Target, a DUF2019 domain-containing protein from Aurantimonas sp. CSK15Z-1: MTTQPLISLTLQELVAEFVEVSLQQERAERLLEQSKINRAVRRRFEIRDELKCRDGDQRRMLRDLYDHPSSQVQLNAASSTLFHFPEEARQKIEYLSRWEVGLVALEARTLLSALDKRGWVPT

Starting nanobody: EVQLVESGGGVVQPGGSLRLSCVASRITSNNGANAWYRQTPGNQRDWLATIFGDGSTEYADSVKGRFTVSRDNAKNTVYLQMNSLRPEDTALYYCRDPALGYWGQGTLVTVSS

Backbone model:
Amino acid sequence: MTTQPLISLTLQELVAEFVEVSLQQERAERLLEQSKINRAVRRRFEIRDELKCRDGDQRRMLRDLYDHPSSQVQLNAASSTLFHFPEEARQKIEYLSRWEVGLVALEARTLLSALDKRGWVPT
Amino acid sequence: EVQLVESGGGVVQPGGSLRLSCVASRITSNNGANAWYRQTPGNQRDWLATIFGDGSTEYADSVKGRFTVSRDNAKNTVYLQMNSLRPEDTALYYCRDPALGYWGQGTLVTVSS
Repeated sequence: MTTQPLISLTLQELVAEFVEVSLQQERAERLLEQSKINRAVRRRFEIRDELKCRDGDQRRMLRDLYDHPSSQVQLNAASSTLFHFPEEARQKIEYLSRWEVGLVALEARTLLSALDKRGWVPT
Repeated sequence: EVQLVESGGGVVQPGGSLRLSCVASRITSNNGANAWYRQTPGNQRDWLATIFGDGSTEYADSVKGRFTVSRDNAKNTVYLQMNSLRPEDTALYYCRDPALGYWGQGTLVTVSS
């Protein structure tokens, strides 16, 4: 979406861009547009990494998105904050795995299995 | 740029075998997992198998005993060995890195008599 360097964005702008690319991912997955899916996901990780580099590790601001109307935004936010809020983020992922349908639910279940099998340790 | 490239799809007869490959451009296994999915026309993507960072595996019931996932970390490649293929296994097969959220472009497997 934006072409501005991420370092030039405010924290609020980074969170807004995180939401925007998550919604782009959601739409692209529904339309099976693989290159757009991967572009949105790559951009989301760039935003996450920029937030991590900001003073005090500002990924914790994504916790405010646990109640966003989009389940894709919720999943992306919870998975990005497991280091900061291991119990609360996991509870959100469990909720998505149980009560959502489709790809978000499948992804939530996969993430829980990755955590439980010690193949994924959030940092 | 991270890329996931699936290969090995094709046309096989029922009872046949294929080995799919997924090559990632990023280096080494991480603490995450690598997974295989498939999509049949008109349906959502179905999870098939996951290999985790510790080498353990999980399988969907529909493919357990017929499909085997493995990984060669030196080649950054994940494999799906598919045996005893059935017409209902006809699908576009995708690999995914759940820690990154990337999907490959898919490789088509057609099982027809």

The site is mostly helical, with loop residues at its edges. The binder's CDR3 lies against target N38, R42, F45, E107 and T110, while its framework covers target L103. CDR2 meets target S113, A114 and K117, and CDR1 reaches target W120. Numbering runs sequentially along each chain rather than following an antibody scheme, and every replacement is in the binder. All structures and binding effects here are computed, and none has been measured.

## Trial 1: L100I + Y102R

L100I + Y102R leaves predicted binding about the same, and the starting design remains the running best. In CDR3, L100 packs against target F45, whereas isoleucine only grazes F45 and V41. R102 keeps the tyrosine's contacts with target N38 and R42 and adds V41, but brings a positive charge close to R42. Gains and costs may cancel.

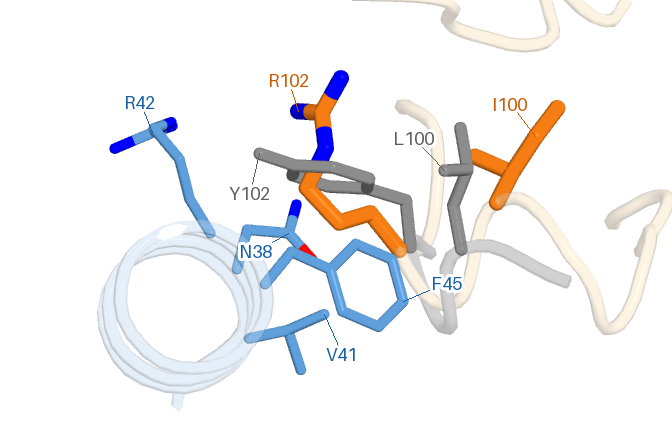
L100I + Y102R beside target N38, V41, R42 and F45, with old side chains gray, new ones orange and target residues blue, as in all close-ups. Dashes in these pictures mark polar contacts in a single prediction; the description keeps to bonds found in a majority of the models.

## Trial 2: G101R

G101R is predicted to weaken binding greatly. The CDR3 glycine lightly touches target V41 and F45, and with arginine the model cannot place the binder reliably. Repulsion is a plausible cause, since this target helix carries R42, R43 and R44.

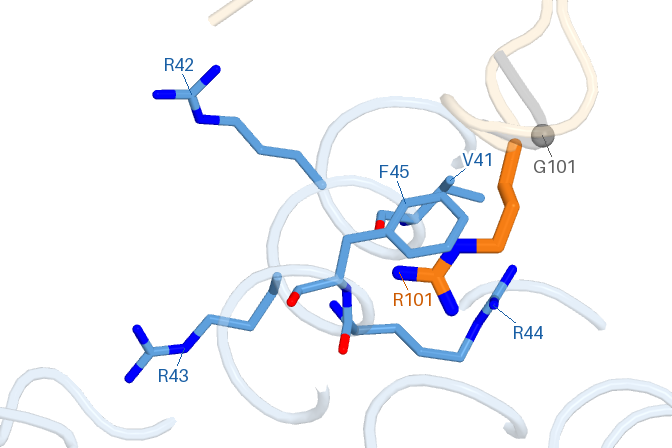
G101R, overlaid on the earlier pose, near target V41, R42, R43, R44 and F45.

## Trial 3: E58Y + L100Y

With E58Y + L100Y, the design is far less likely to bind, by the model. E58 in CDR2 forms a salt bridge with target K117, which tyrosine cannot reproduce, and Y100 puts a polar hydroxyl on the side chain that meets target F45. No dependable pose emerges, and either replacement could be responsible.

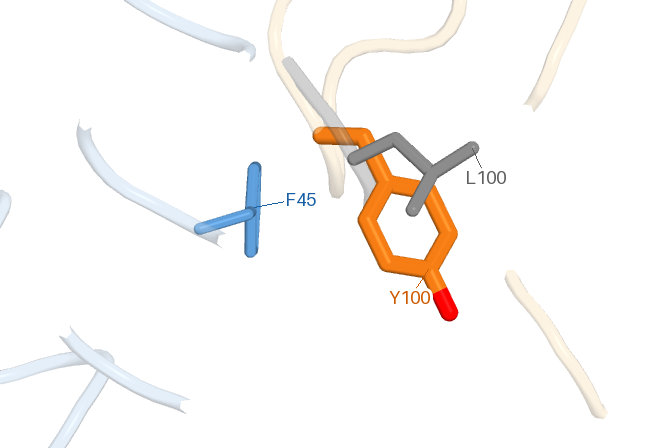
L100Y beside target F45.

## Trial 4: P98Y + Y102A

P98Y + Y102A is far inferior by the score. In CDR3, a bulky ring replaces the proline resting on target T110, while alanine removes the ring lying against target N38 and R42. The binding arrangement becomes uncertain, so crowding at one position cannot be separated from lost packing at the other.

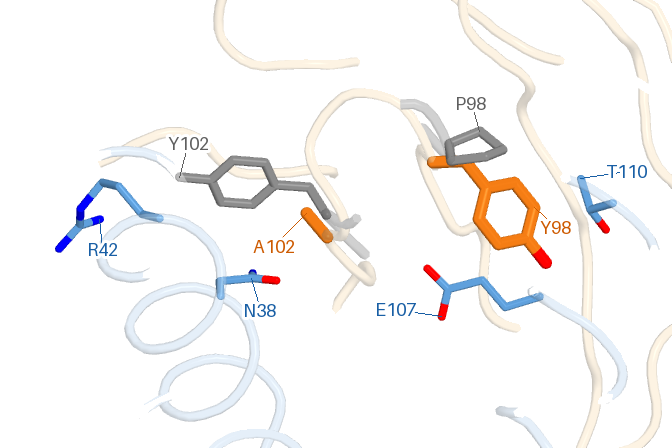
P98Y + Y102A with target N38, R42, E107 and T110.

## Trial 5: F52M + G101D

Predicted binding weakens sharply with F52M + G101D, and the model settles on no clear pose. Flexible methionine replaces the CDR2 ring that lies on target S113 and A114. Aspartate puts a short, charged side chain near nonpolar target V41 and F45. Either could be costly.

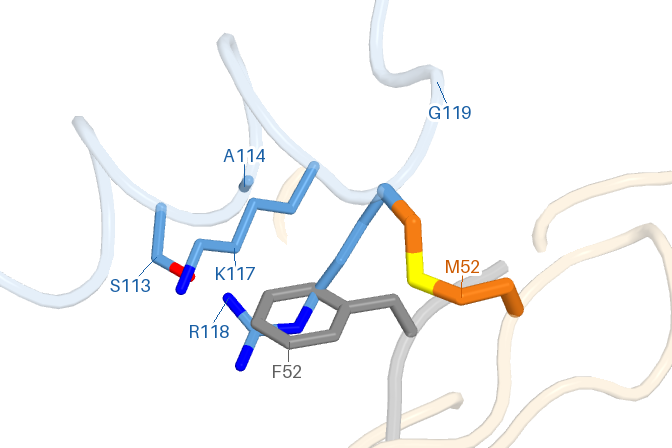
F52M with target S113, A114, K117, R118 and G119.

## Trial 6: G32R + S56V

G32R + S56V makes binding less likely, by the model. G32 in CDR1 has no consistent target contact, and S56 in CDR2 only brushes target K117. Those contacts do not explain the decline, and the variant has no trustworthy pose to inspect.

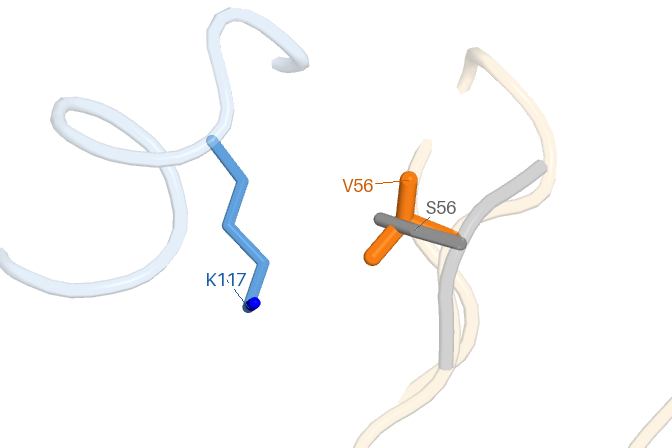
S56V, overlaid on the earlier pose, beside target K117.

## Trial 7: N30L + E58A

By the score, N30L + E58A is inferior, and its placement is unresolved. N30 in CDR1 makes no regular contact, while alanine at 58 removes the charge paired with target K117. That lost salt bridge is the more obvious suspect, though the trial does not isolate it.

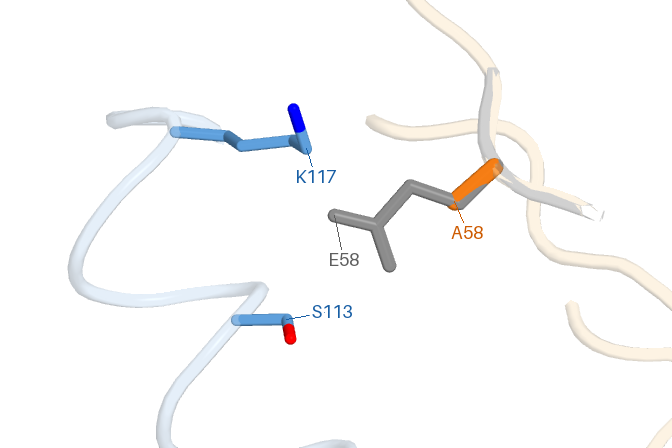
E58A, overlaid on the earlier pose, near target S113 and K117.

## Trial 8: F52L + S56I

F52L + S56I is predicted to weaken binding severely. Leucine stays hydrophobic but lacks the flat face that F52 presents to target S113 and A114, and isoleucine removes a hydroxyl near target K117. With no reliable pose, neither can be singled out.

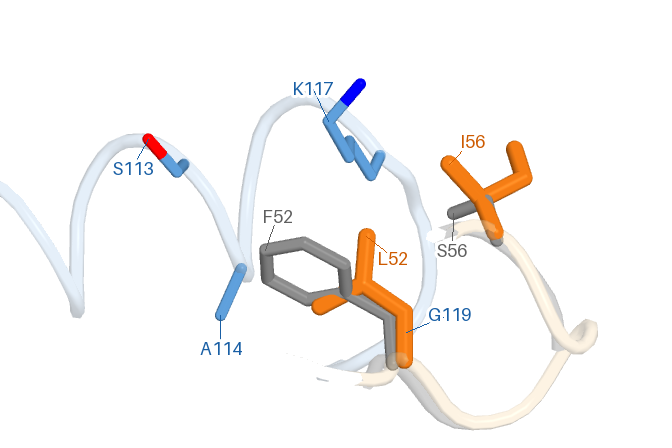
F52L + S56I, overlaid on the earlier pose, with target S113, A114, K117 and G119.

## Trial 9: G101W + Y102E

The design carrying G101W + Y102E is less likely to bind, by the model. Tryptophan adds great bulk beside target V41, and glutamate gives up the ring packed against target N38 and R42. Any attraction to R42 seems insufficient to rescue the pair, whose pose is uncertain.

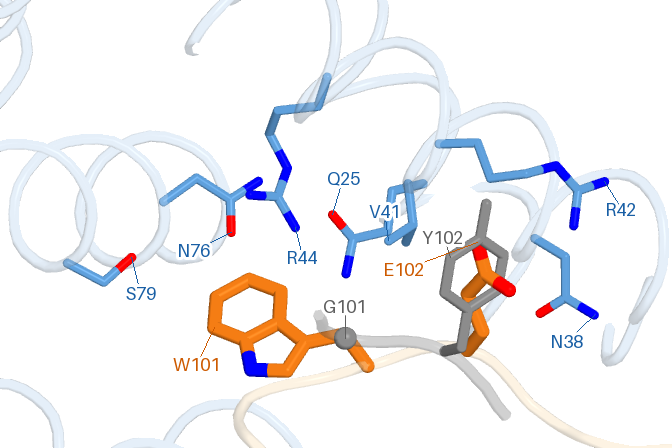
G101W + Y102E among target Q25, N38, V41, R42, R44, N76 and S79.

## Trial 10: G53W + P98S

G53W + P98S is predicted to strengthen binding and becomes the running best. G53 in CDR2 has no lasting contact, but tryptophan lies along the target loop of K117, R118, G119 and W120. Its broad ring suits both loop backbone and the nonpolar stems of long side chains. S98 only skims target E107 and T110, where proline packed on T110, so W53 is the likelier contributor, although the two are not tested separately.

The surroundings shift too. Binder E58 loses its salt bridge to target K117, which now hydrogen-bonds to binder S56. Binder R45, in the framework, gains packing against target L32, as does binder Y102 against target V41.

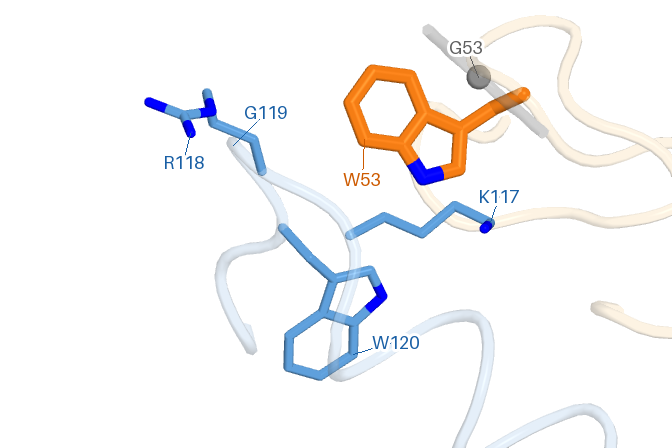
G53W beside target K117, R118, G119 and W120.

## Trial 11: F52E + Y102H

Against the new running best, F52E + Y102H is far inferior by the score. F52 now covers target T110, S113, A114 and K117, a largely uncharged surface that probably suits glutamate poorly. Histidine also shrinks the ring against target N38, V41 and R42. The model finds no convincing placement.

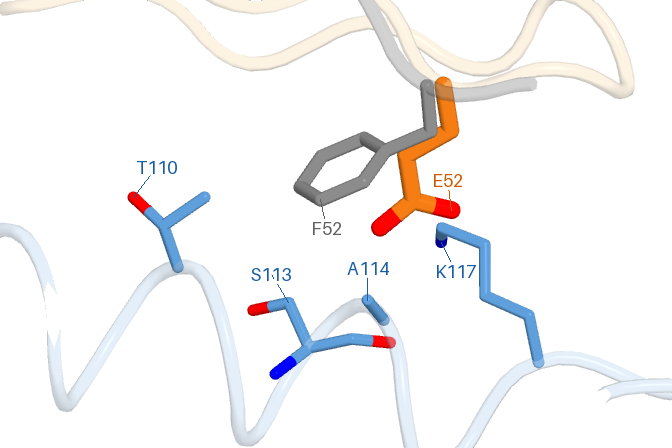
F52E, overlaid on the earlier pose, with target T110, S113, A114 and K117.

## Trial 12: F52Y + S56K

F52Y + S56K makes the design much less likely to bind, by the model. Of the phenylalanine's packing partners, tyrosine keeps only target S113, suggesting that its hydroxyl is hard to accommodate. K56 loses the serine's hydrogen bond to target K117 and barely reaches that like-charged residue. New packing between binder Q39 and target L32 does not compensate.

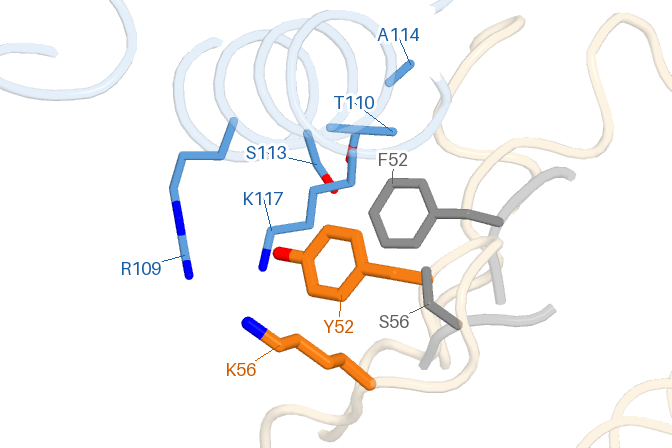
F52Y + S56K near target R109, T110, S113, A114 and K117.

## Trial 13: F52G

F52G alone is predicted to weaken binding drastically. Glycine removes the whole side chain spanning target T110, S113, A114 and K117, and no firm pose remains. This isolates F52 as important, probably as an anchor on the helix.

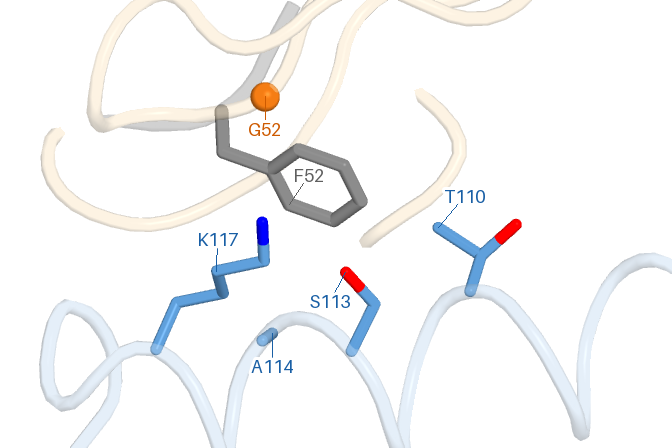
F52G with target T110, S113, A114 and K117.

## Trial 14: F52S + Y102R

The score rates F52S + Y102R far inferior, with the binder's position left unclear. Serine is too small to cover the stretch from target T110 to K117, and arginine again brings positive charge toward target R42. Since Y102R was tolerated in trial 1, albeit in another context, F52S is the likelier cause.

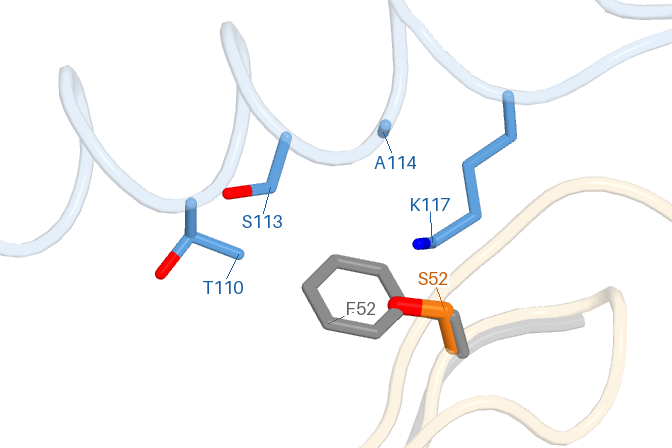
F52S, overlaid on the earlier pose, with target T110, S113, A114 and K117.

## Trial 15: E58L

With E58L, predicted binding weakens. In the running best, E58 hydrogen-bonds to target S113, whereas leucine makes no consistent contact. Binder F52 also loses target A114 and K117, and binder G104 loses its backbone hydrogen bond to target Q34, although binder Q39 gains target L32. The glutamate may help seat the whole binder.

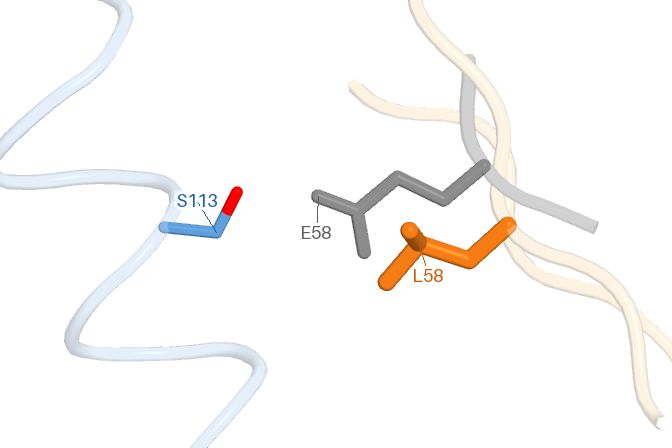
E58L beside target S113.

## Trial 16: W53Y + D54S

W53Y + D54S is inferior by the score. Tryptophan's packing along target K117 to W120 dwindles to a light touch of tyrosine on G119. D54 packs against target K117, while serine only grazes K117 and G119. Binder F52 loses K117 as well, though binder R96 gains target L103. Both smaller CDR2 side chains seem to leave the loop less well covered.

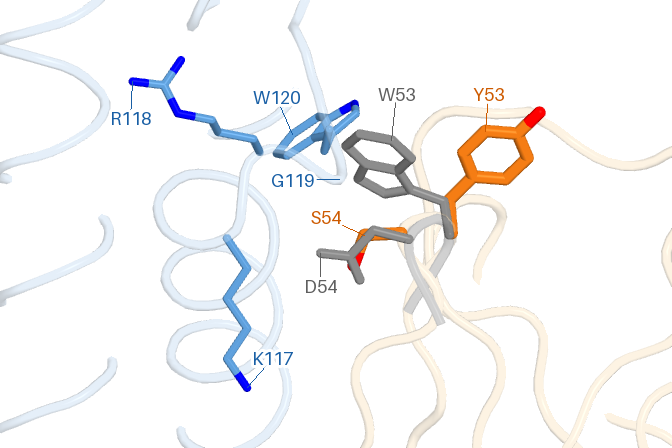
W53Y + D54S along target K117, R118, G119 and W120.

## Trial 17: F52T

F52T leaves the design far less likely to bind, by the model, and without a credible pose. Short, branched threonine presumably cannot replace the ring's coverage of target T110, S113, A114 and K117, in keeping with the glycine result.

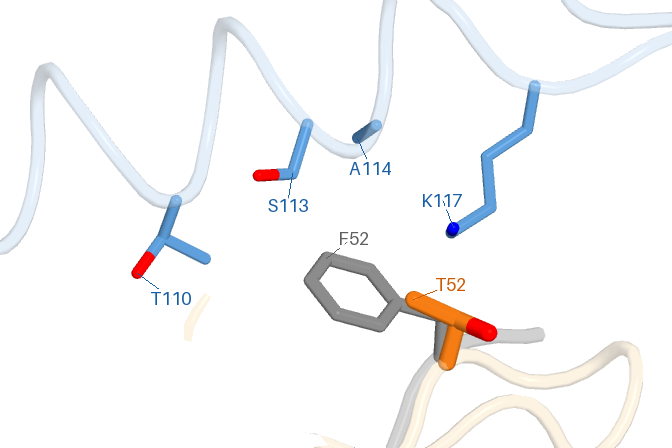
F52T, overlaid on the earlier pose, with target T110, S113, A114 and K117.

## Trial 18: G101Q

G101Q is superior by the score and is carried forward as the running best. Glycine only brushes target I37, N38 and V41. Glutamine packs against V41 and hydrogen-bonds to target Q25 and R44. There is evidently room for a side chain, and a neutral, flexible amide seems to suit these polar partners. Arginine, aspartate and tryptophan offer different charge or bulk, though all were tried on the starting design, and the last two alongside other replacements.

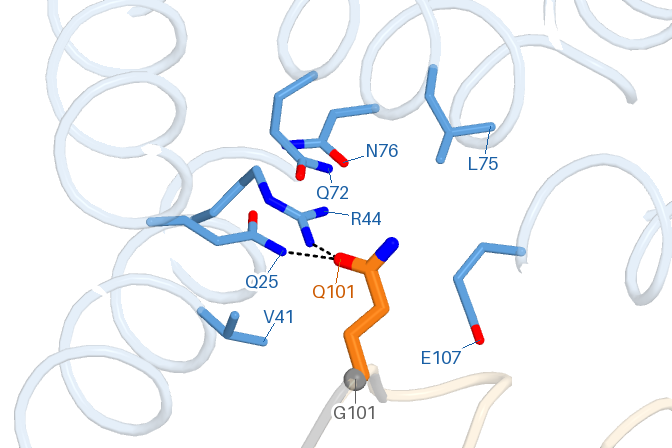
G101Q among target Q25, V41, R44, Q72, L75, N76 and E107.

## Trial 19: N31Q + L100F

N31Q + L100F is predicted to strengthen binding further and becomes the running best. In CDR1, the longer glutamine keeps asparagine's packing on target W120 and hydrogen bond to the V121 backbone, and adds packing on V121. L100 by now only grazes target V41 and F45, whereas phenylalanine packs against F45, a natural pairing of aromatic rings. Binder E58 gains a salt bridge to target R109, while binder R96 loses packing on target E107 but has a salt bridge to it. Either replacement, or both, may supply the gain.

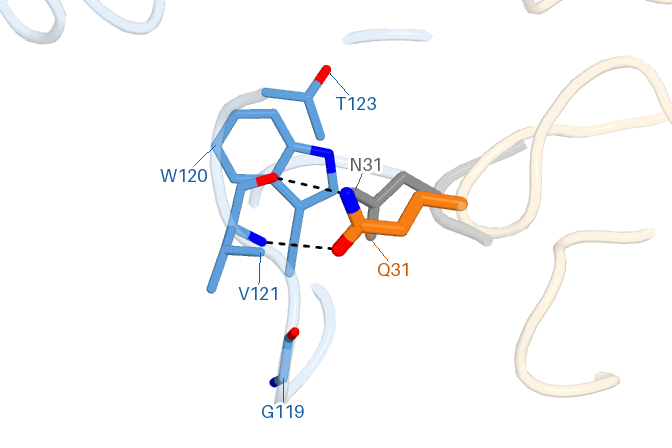
N31Q near target G119, W120, V121 and T123.

## What the target wants

The best design overall carries N31Q + G53W + P98S + L100F + G101Q: EVQLVESGGGVVQPGGSLRLSCVASRITSNQGANAWYRQTPGNQRDWLATIFWDGSTEYADSVKGRFTVSRDNAKNTVYLQMNSLRPEDTALYYCRDSAFQYWGQGTLVTVSS

It is far superior to the start by the score, and its interface is modelled with confidence.

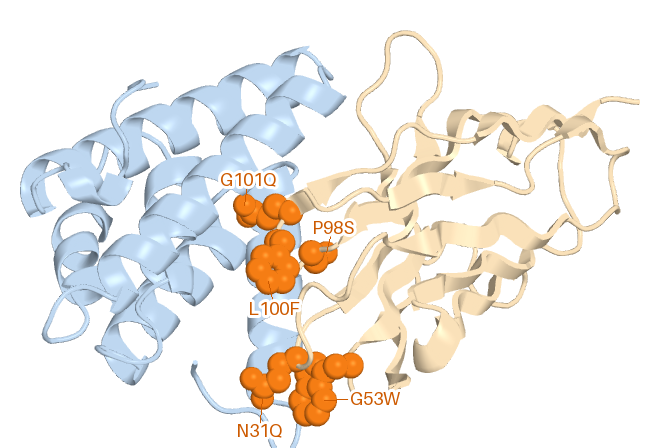
The final complex, with the target pale blue, the binder pale orange and side chains that differ from the start as orange spheres.

In CDR2, the predictions favor phenylalanine at 52, lying across target T110, S113, A114 and K117, and tryptophan at 53 against the following loop. Polar residues support them: binder D54 and S56 meet target K117, and binder E58 engages target R109 and S113. In CDR1, glutamine at 31 covers target W120 and V121.

In CDR3, they favor a neutral amide at 101 for target Q25 and R44, flanked by F100 on target F45 and Y102 on target N38, V41 and R42. The preference for either ring is less certain, because neither position is varied alone. Binder R96 pairs with target E29 and E107. The framework also carries the interface, with binder Y37 and W103 on target L103, and binder Q39 and R45 on target L32, but these binder positions are untested.

The predictions argue most strongly against replacing F52, since every variant that does so fares far worse, and against arginine at 101. They also disfavor trading E58 for a hydrophobic residue and, on paired evidence only, shrinking W53 and D54 or replacing S56 with a nonpolar or positive side chain.